Scientist: How does a small helical binder grip a surface where greasy side chains sit among charged and polar ones? The target is a HIT family protein from the Bacteroidota/Chlorobiota group.

Target sequence: MTKCLSCLSNTGERRISPGEQIYNGSYWVVEHAYPTGLLGWLVIVLKRHTEALHDLTKEEWSEFAEINYSIMKCIKKVLKPKKEYLCCFSEGKGFKHIHFHIIPKTRAFDEIYSSSRSFMYLKVSERNSISKEKIVQLCSKLKLEIKK

Starting binder: GRDREGRRALRRAYDALEDLAFADRVTRRDLRRLERLMRRASRLGRMDADELVRALREASRSDDRAVLRQAKLAIIDFMLNNVDDDDERFRLRY

Predicted starting complex, target first:
């Protein structure tokens, strides 16, 4: 039986992100995706396991709104993107656990990957990924920034 | 054996797909090599690639940058629509 990879990462049993959690609240965590070809690709991961958006509570939605306000301000300051995508599919194998993507269209973002093609940035092996060191550095910076 | 050879052929095709999806530019030679790798994986029953292979063959007849960029878009779209979910060794991603 395939286990939920988001749950394993949230409990610390098998961490996905090489960087520290940018945010760890009552219902959500924010961390950097890995491997990924785009520096600043963040995920907002629900702490409890559920697989449909209609199962989220009012409290979970309320915290989600607050997190997005805060994290988008931080992204603006630190990464200076011209736009962000915010989306949720949660249908990947082992990743049906509700999570959202924040995709920053920074200067490094190639327009050939606009819109849904942006998920090509998650279809990389470590060979084409942003280095773990860069991700660790960014996560530390964002974690400090979001606390301000 | 043949099953091991099929998995190897599939991996080589996927590595080439990934590398070309992220290359700054793709060349006619790149597209012909990718076509060959995908045809081998398809012959071994590991990949359904007819639409992309047809697009790669047509694009490889030209040095036109726009045509080659369109082939790169087709490679990206193929990878996004034909997710290789079976090999967890690649997949620690959302």
């Amino acid at each position: 039986m395939t286990k939920c990879l988001s749950c394993l990462s949230n409990t610390g049993e098998r961490r996905i992100s090489p960087g520290e959690q940018i945010y760890n609240g009552s219902y959500w965590v924010v961390e950097h995706a890995y491997p990924t070809g785009l520096l600043g690709w963040l995920v907002i991961v629900l702490k409890r396991h559920t697989e449909a958006l209609h199962d989220l509570t009012k409290e979970e939605w309320s915290e989600f709104a607050e997190i997005n306000y805060s994290i988008m301000k931080c992204i603006k300051k630190v990464l200076k993107p011209k736009k962000e995508y915010l989306c949720c599919f949660s249908e990947g194998k082992g990743f049906k656990h509700i999570h959202f993507h924040i995709i920053p269209k920074t200067r490094a973002f190639d327009e050939i990957y606009s819109s849904s093609r942006s998920f090509m940035y998650l279809k990389v092996s470590e060979r084409n990924s942003i280095s773990k060191e860069k991700i660790v550095q960014l996560c530390s910076k964002l974690k400090l920034e979001i606390k301000k | 054996g043949r099953d091991r050879e099929g998995r190897r052929a599939l991996r080589r095709a996927y590595d080439a797909l990934e590398d070309l999806a992220f290359a700054d530019r793709v060349t006619r030679r790149d597209l012909r090599r990718l076509e060959r790798l995908m045809r081998r994986a398809s012959r071994l029953g590991r990949m359904d690639a007819d639409e992309l292979v047809r697009a790669l063959r047509e694009a490889s007849r030209s040095d036109d940058r726009a045509v080659l960029r369109q082939a790169k878009l087709a490679i990206i779209d193929f990878m996004l629509n034909n997710v290789d979910d079976d090999d967890e060794r690649f997949r620690l991603r959302y």

Colleague: It must bury the greasy groups without stranding the polar ones. Every structure and binding effect here is computed rather than measured. Each step is compared with the parent sequence, the best design so far.

Scientist: What does D to S at binder position 15, with E to L at 18 and L to S at 73, do to affinity?

Colleague: It reduces predicted affinity. In helix 1, D15 and E18 give up salt bridges to target R127, and L18 cannot hydrogen-bond to target S125 and N128. In helix 4, S73 trades packing for a hydrogen bond to target R117.

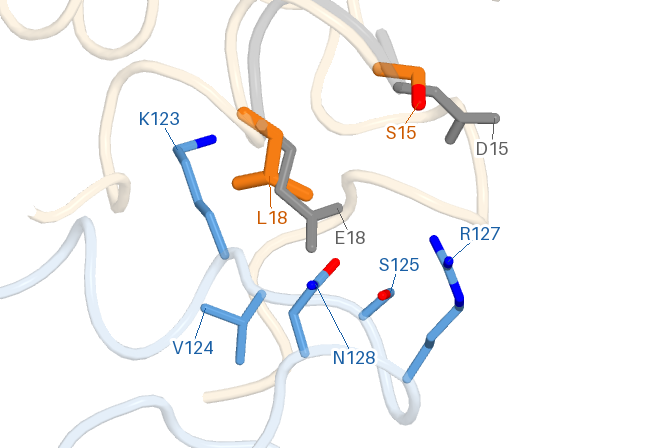
E18L and D15S near target S125, R127 and N128, with old side chains gray, new ones orange and target residues blue. Only one of the repeated predictions is pictured each time, with dashes for its possible hydrogen bonds; the discussion ignores those that don't recur across predictions.

Scientist: Does E to M at 18, with K to M at 72, raise, lower or preserve binding?

Colleague: It lowers predicted binding sharply. Methionine lacks E18's carboxylate, and K72 normally lies against target I112, but no reliable complex emerges to show which matters.

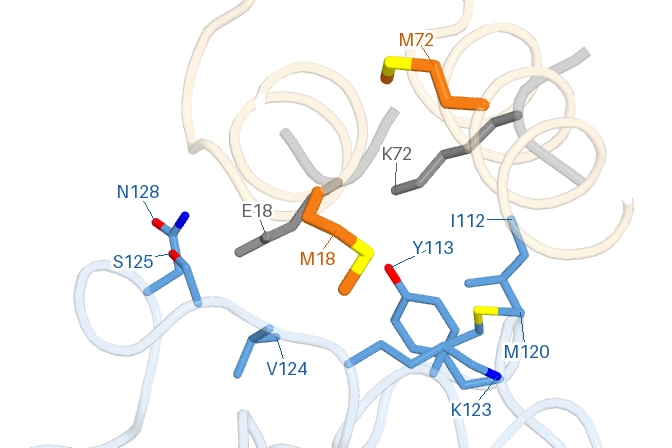
E18M and K72M with target I112, S125 and N128.

Scientist: Tell me whether R to L at 69, V to A at 83 and Y to F at 94 gain or lose affinity.

Colleague: Neither; predicted affinity is about level. L69 only grazes target I112, and position 83 stays peripheral. At the tail's end, Y94 sits against target I16, V43 and V45 and hydrogen-bonds to E31. F94, lacking the hydroxyl, moves to target F89 and F119, which may compensate.

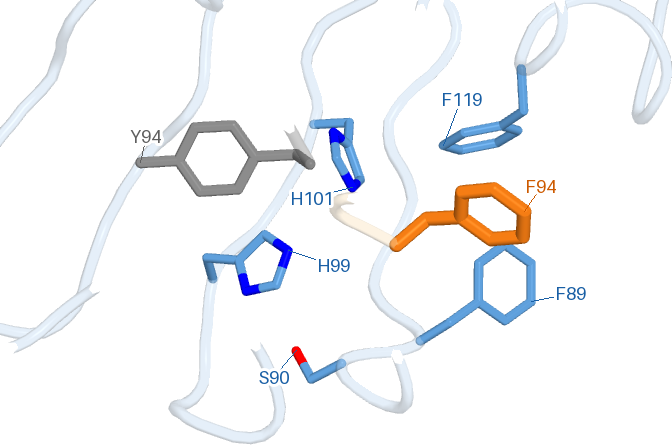
Y94F near target F89 and F119, with the old binder overlaid on the new pose.

Scientist: Should I expect D to W at 15, F to M at 22 and Y to L at 94 to boost binding?

Colleague: Yes, a boost is predicted, and this becomes the parent sequence. Flexible M22 keeps the ring's contacts with target Y113, M120, Y121 and V124 and adds N128. W15 swaps a salt bridge for packing on target R127, while L94 makes little contact. M22 may help, but no replacement is isolated.

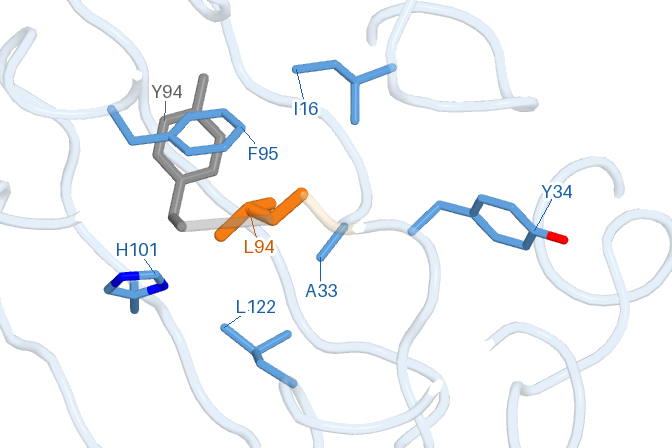
Y94L near target I16, F95 and H101, with the old binder overlaid on the new pose.

Scientist: What happens if we go with K to R at 72 and I to L at 76?

Colleague: Predicted binding gets much weaker. R72 gains a salt bridge to target D110, and L76 retains isoleucine's neighbors, target I112, Y113, R117 and M120. Binder M22 leaves target Y113, but the contacts hardly explain such a drop.

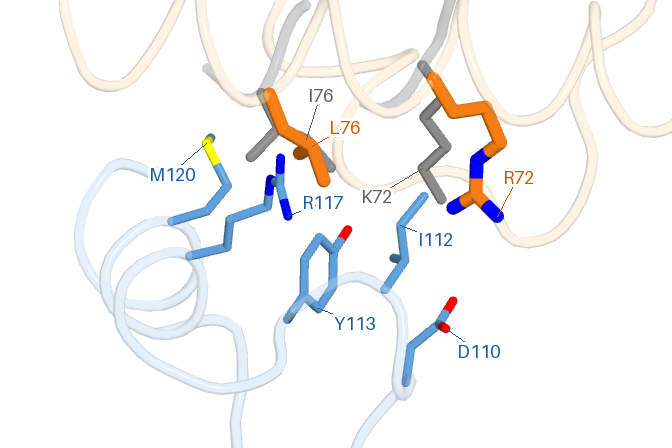
I76L and K72R with target D110, I112 and M120.

Scientist: What do A to Q at 21, M to R at 22 and L to F at 94 do?

Colleague: They greatly reduce predicted affinity. Q21 adds a hydrogen bond to target Y113, and F94 reaches target F89 and F119. However, R22 abandons target Y113, M120 and Y121, suggesting that charge suits this hydrophobic patch poorly.

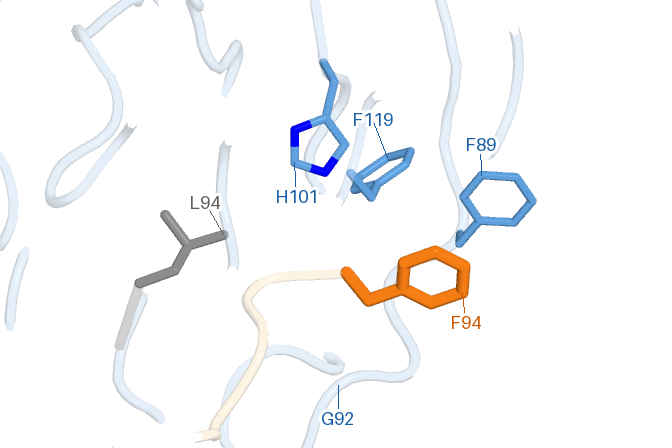
L94F near target F89 and F119, with the old binder overlaid on the new pose.

Scientist: Is binding preserved with M to Q at 22, L to N at 73 and R to D at 93?

Colleague: No, the prediction is far lower. The binder shifts, Q22 only skims methionine's patch, and N73 hydrogen-bonds to target R117 but leaves I112. Tail residue 93 goes from faint contacts to none that last. Lost hydrophobic packing is a plausible cause.

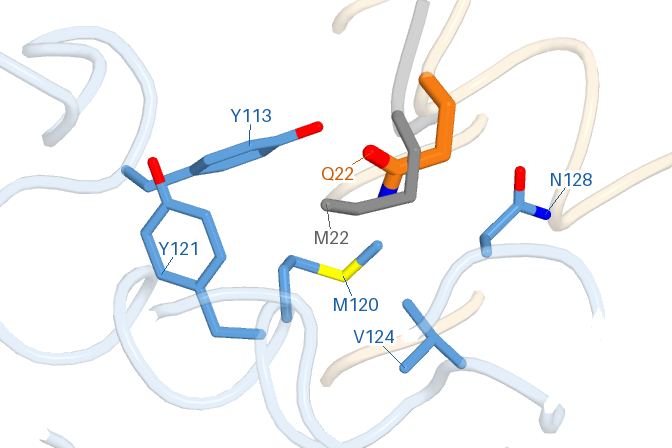
M22Q with target Y113, M120 and V124.

Scientist: Does a variant with R to H at 69, K to W at 72 and I to Y at 76 gain affinity?

Colleague: It loses heavily in the prediction, with no dependable placement. All three original side chains touch target I112, so three rings may crowd that surface.

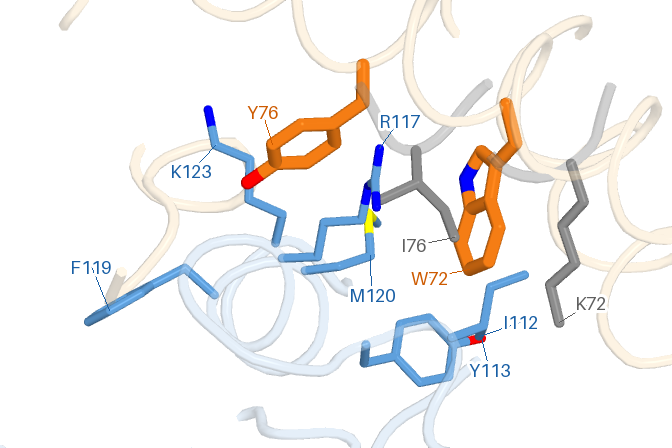
I76Y and K72W, overlaid on the earlier pose, near target I112, Y113 and M120.

Scientist: Should I expect a boost from E to K at 18 and R to D at 93?

Colleague: No, expect a steep decline. The docking is too uncertain to read, although lysine would replace E18's hydrogen-bond acceptors with positive charge near target R127.

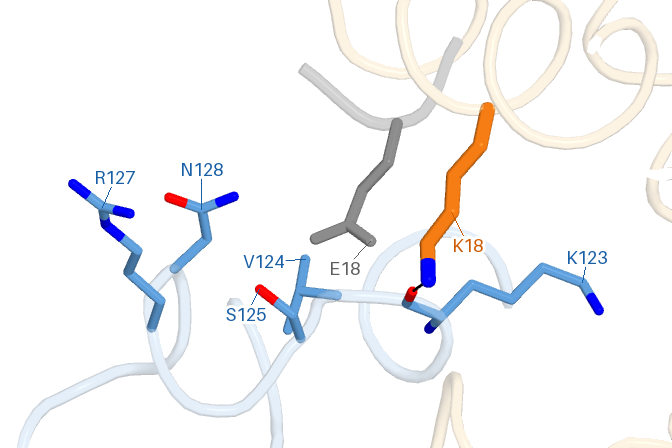
E18K with target S125, R127 and N128.

Scientist: What happens with D to R at 19, M to A at 22 and I to A at 76?

Colleague: Modelled binding gets far weaker. R19 forfeits aspartate's bonds to target R127 and N128. A22 loses steady contact and A76 keeps only target M120, so both are probably too short.

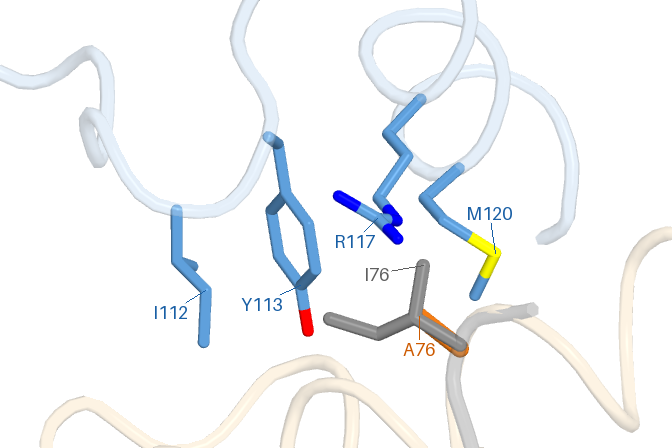
I76A with target I112, Y113, R117 and M120.

Scientist: What do A to I at 23 and L to Y at 94 do to affinity?

Colleague: They leave it about the same in the prediction, so the parent sequence stays. Loop position 23 loses a faint touch on target Y113. Y94 again packs against target I16, V43 and V45, without evident benefit.

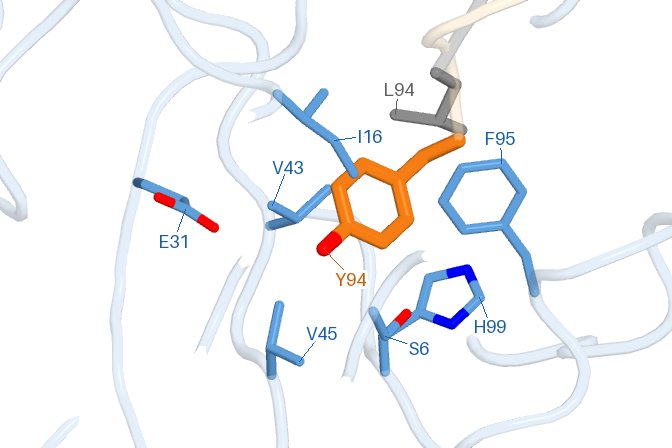
L94Y with target I16, V43 and V45.

Scientist: Do E to D at 18 and M to F at 22 raise or lower binding?

Colleague: They lower predicted binding greatly. D18 keeps the hydrogen bonds but stops packing on target V124 and N128, and F22 also misses N128. Glutamate's length may matter alongside its charge.

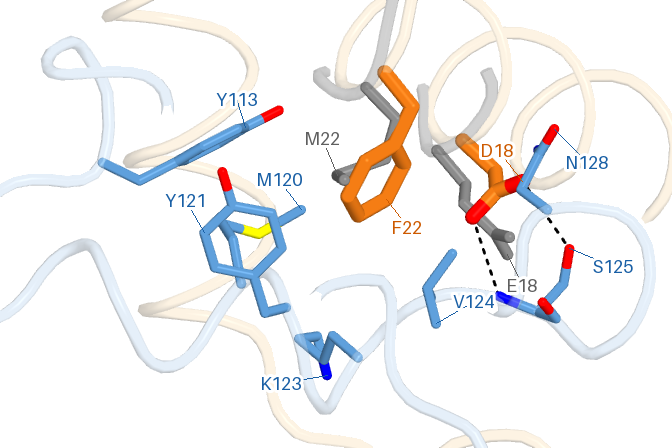
E18D and M22F with target M120, V124, S125 and N128.

Scientist: Is affinity gained or lost with E to Q at 18 and D to W at 86?

Colleague: It is predicted to be lost. Q18 keeps the hydrogen bonds without the charge, while W86, in the tail, gives up a salt bridge to target K93. Either missing acid could be responsible.

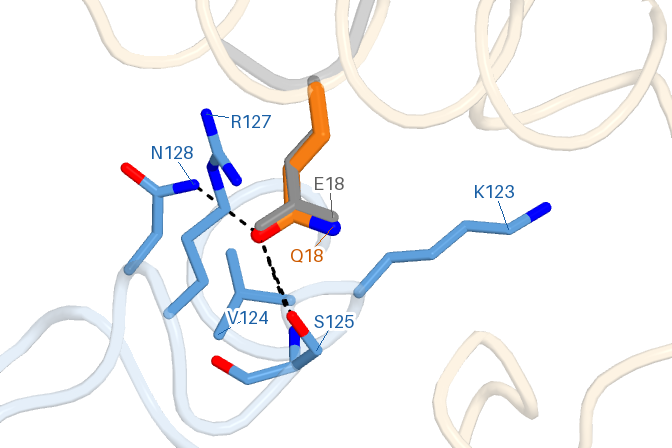
E18Q with target V124, S125 and N128.

Scientist: Should I expect W to D at 15 and K to H at 72 to boost binding?

Colleague: Yes, a boost is likely, and both carry into the new parent sequence. D15 restores its salt bridge to target R127, as does E18. H72 still packs on target I112 but lacks lysine's hydrogen bond to Y113. Charge pairing may explain the gain, though histidine could contribute.

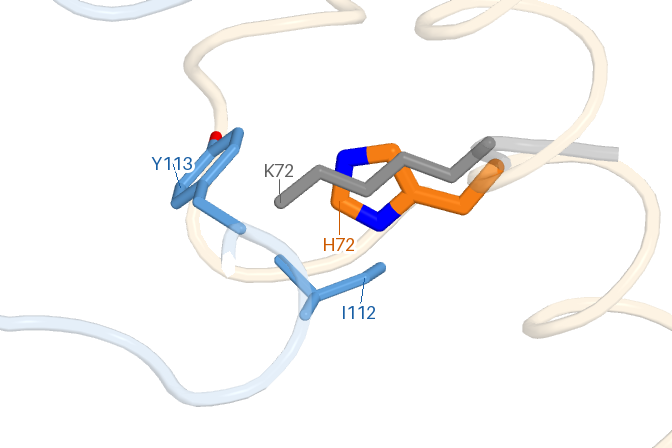
K72H with target I112 and Y113.

Scientist: What happens with I to F at 76, R to F at 91 and L to Q at 94?

Colleague: Predicted binding gets much weaker. F76 loses target I112, and binder A21 detaches from target Y113 and M120, perhaps because the ring wedges them apart. F91 moves from target F95 to L5. L94 rests on target F89 and F119 in this parent sequence, but Q94 keeps only F119 of the two.

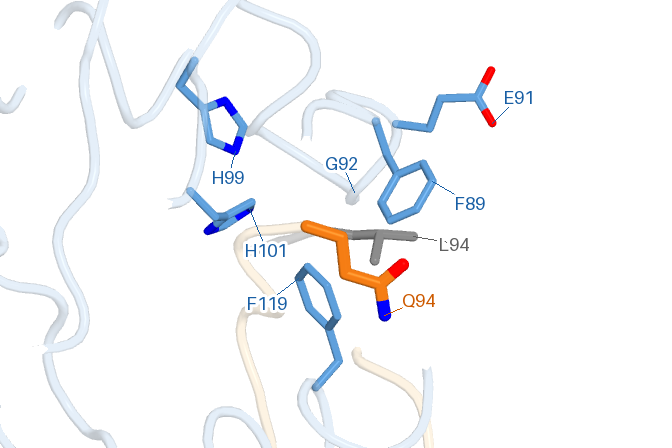
L94Q with target F89, H101 and F119.

Scientist: What do D to Y at 77 and L to Y at 92 do?

Colleague: They leave predicted affinity roughly alone. Y77 replaces a salt bridge to target R117 with packing and a hydrogen bond, possibly an even trade. Y92 keeps target K123 but loses L122.

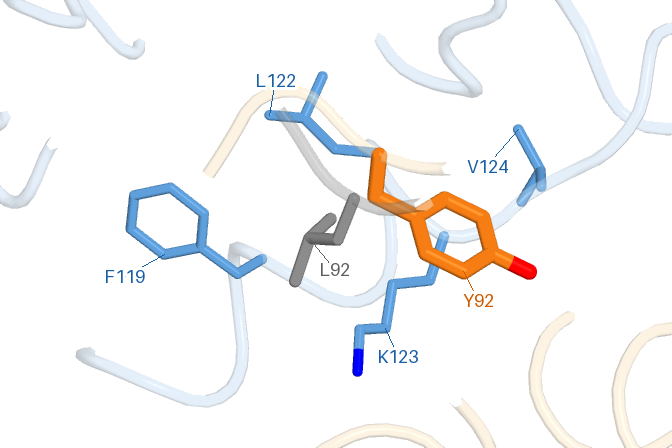
L92Y with target L122 and K123.

Scientist: Do L to R at 73, L to F at 92 and L to Y at 94 raise, lower or preserve binding?

Colleague: They roughly preserve it in the prediction. R73 still packs on target I112 and R117 despite the like charge. F92 leaves target L122 and K123, and Y94 returns to target I16, V43 and V45. The tail seems to have interchangeable resting places.

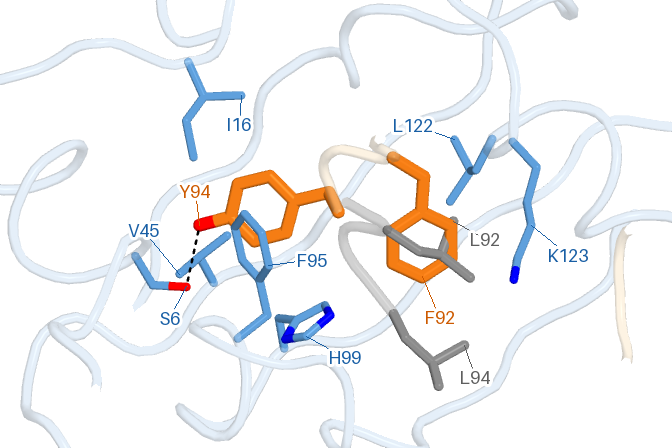
L94Y and L92F near target I16, V45 and L122, with the old binder overlaid on the new pose.

Scientist: Which design comes out best, and what does this target want?

Colleague: The best has F to M at 22, K to H at 72 and Y to L at 94. It is predicted to bind far better than the start, with a confidently modelled interface.

Final binder: GRDREGRRALRRAYDALEDLAMADRVTRRDLRRLERLMRRASRLGRMDADELVRALREASRSDDRAVLRQAHLAIIDFMLNNVDDDDERFRLRL

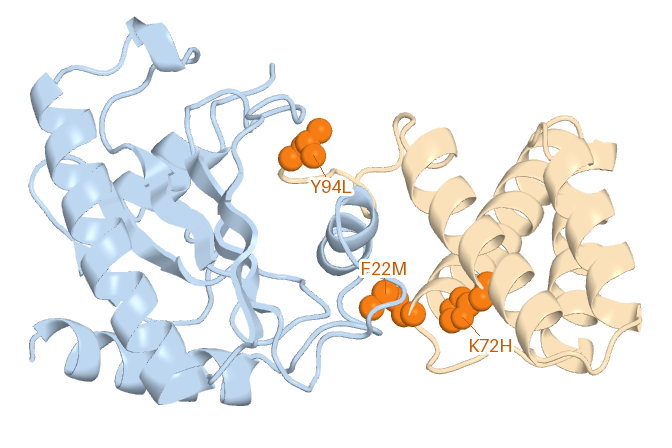
The final complex, with the target pale blue, the binder pale orange and side chains differing from the start as orange spheres.

Colleague: The predictions favor acidic D15, E18 and D19 facing target R127, with glutamate at 18 also reaching target S125 and N128. Beside them, they favor flexible, hydrophobic M22 and branched I76 against target M120, flanked by binder L73 and L80, with H72 on target I112. Positions 77, 92 and 94 appear more tolerant, accepting aromatic rings.

Since replacements come in groups, the cautions are inferences: avoid changing E18 or I76, putting small or polar residues at 22 or 73, or making 93 acidic.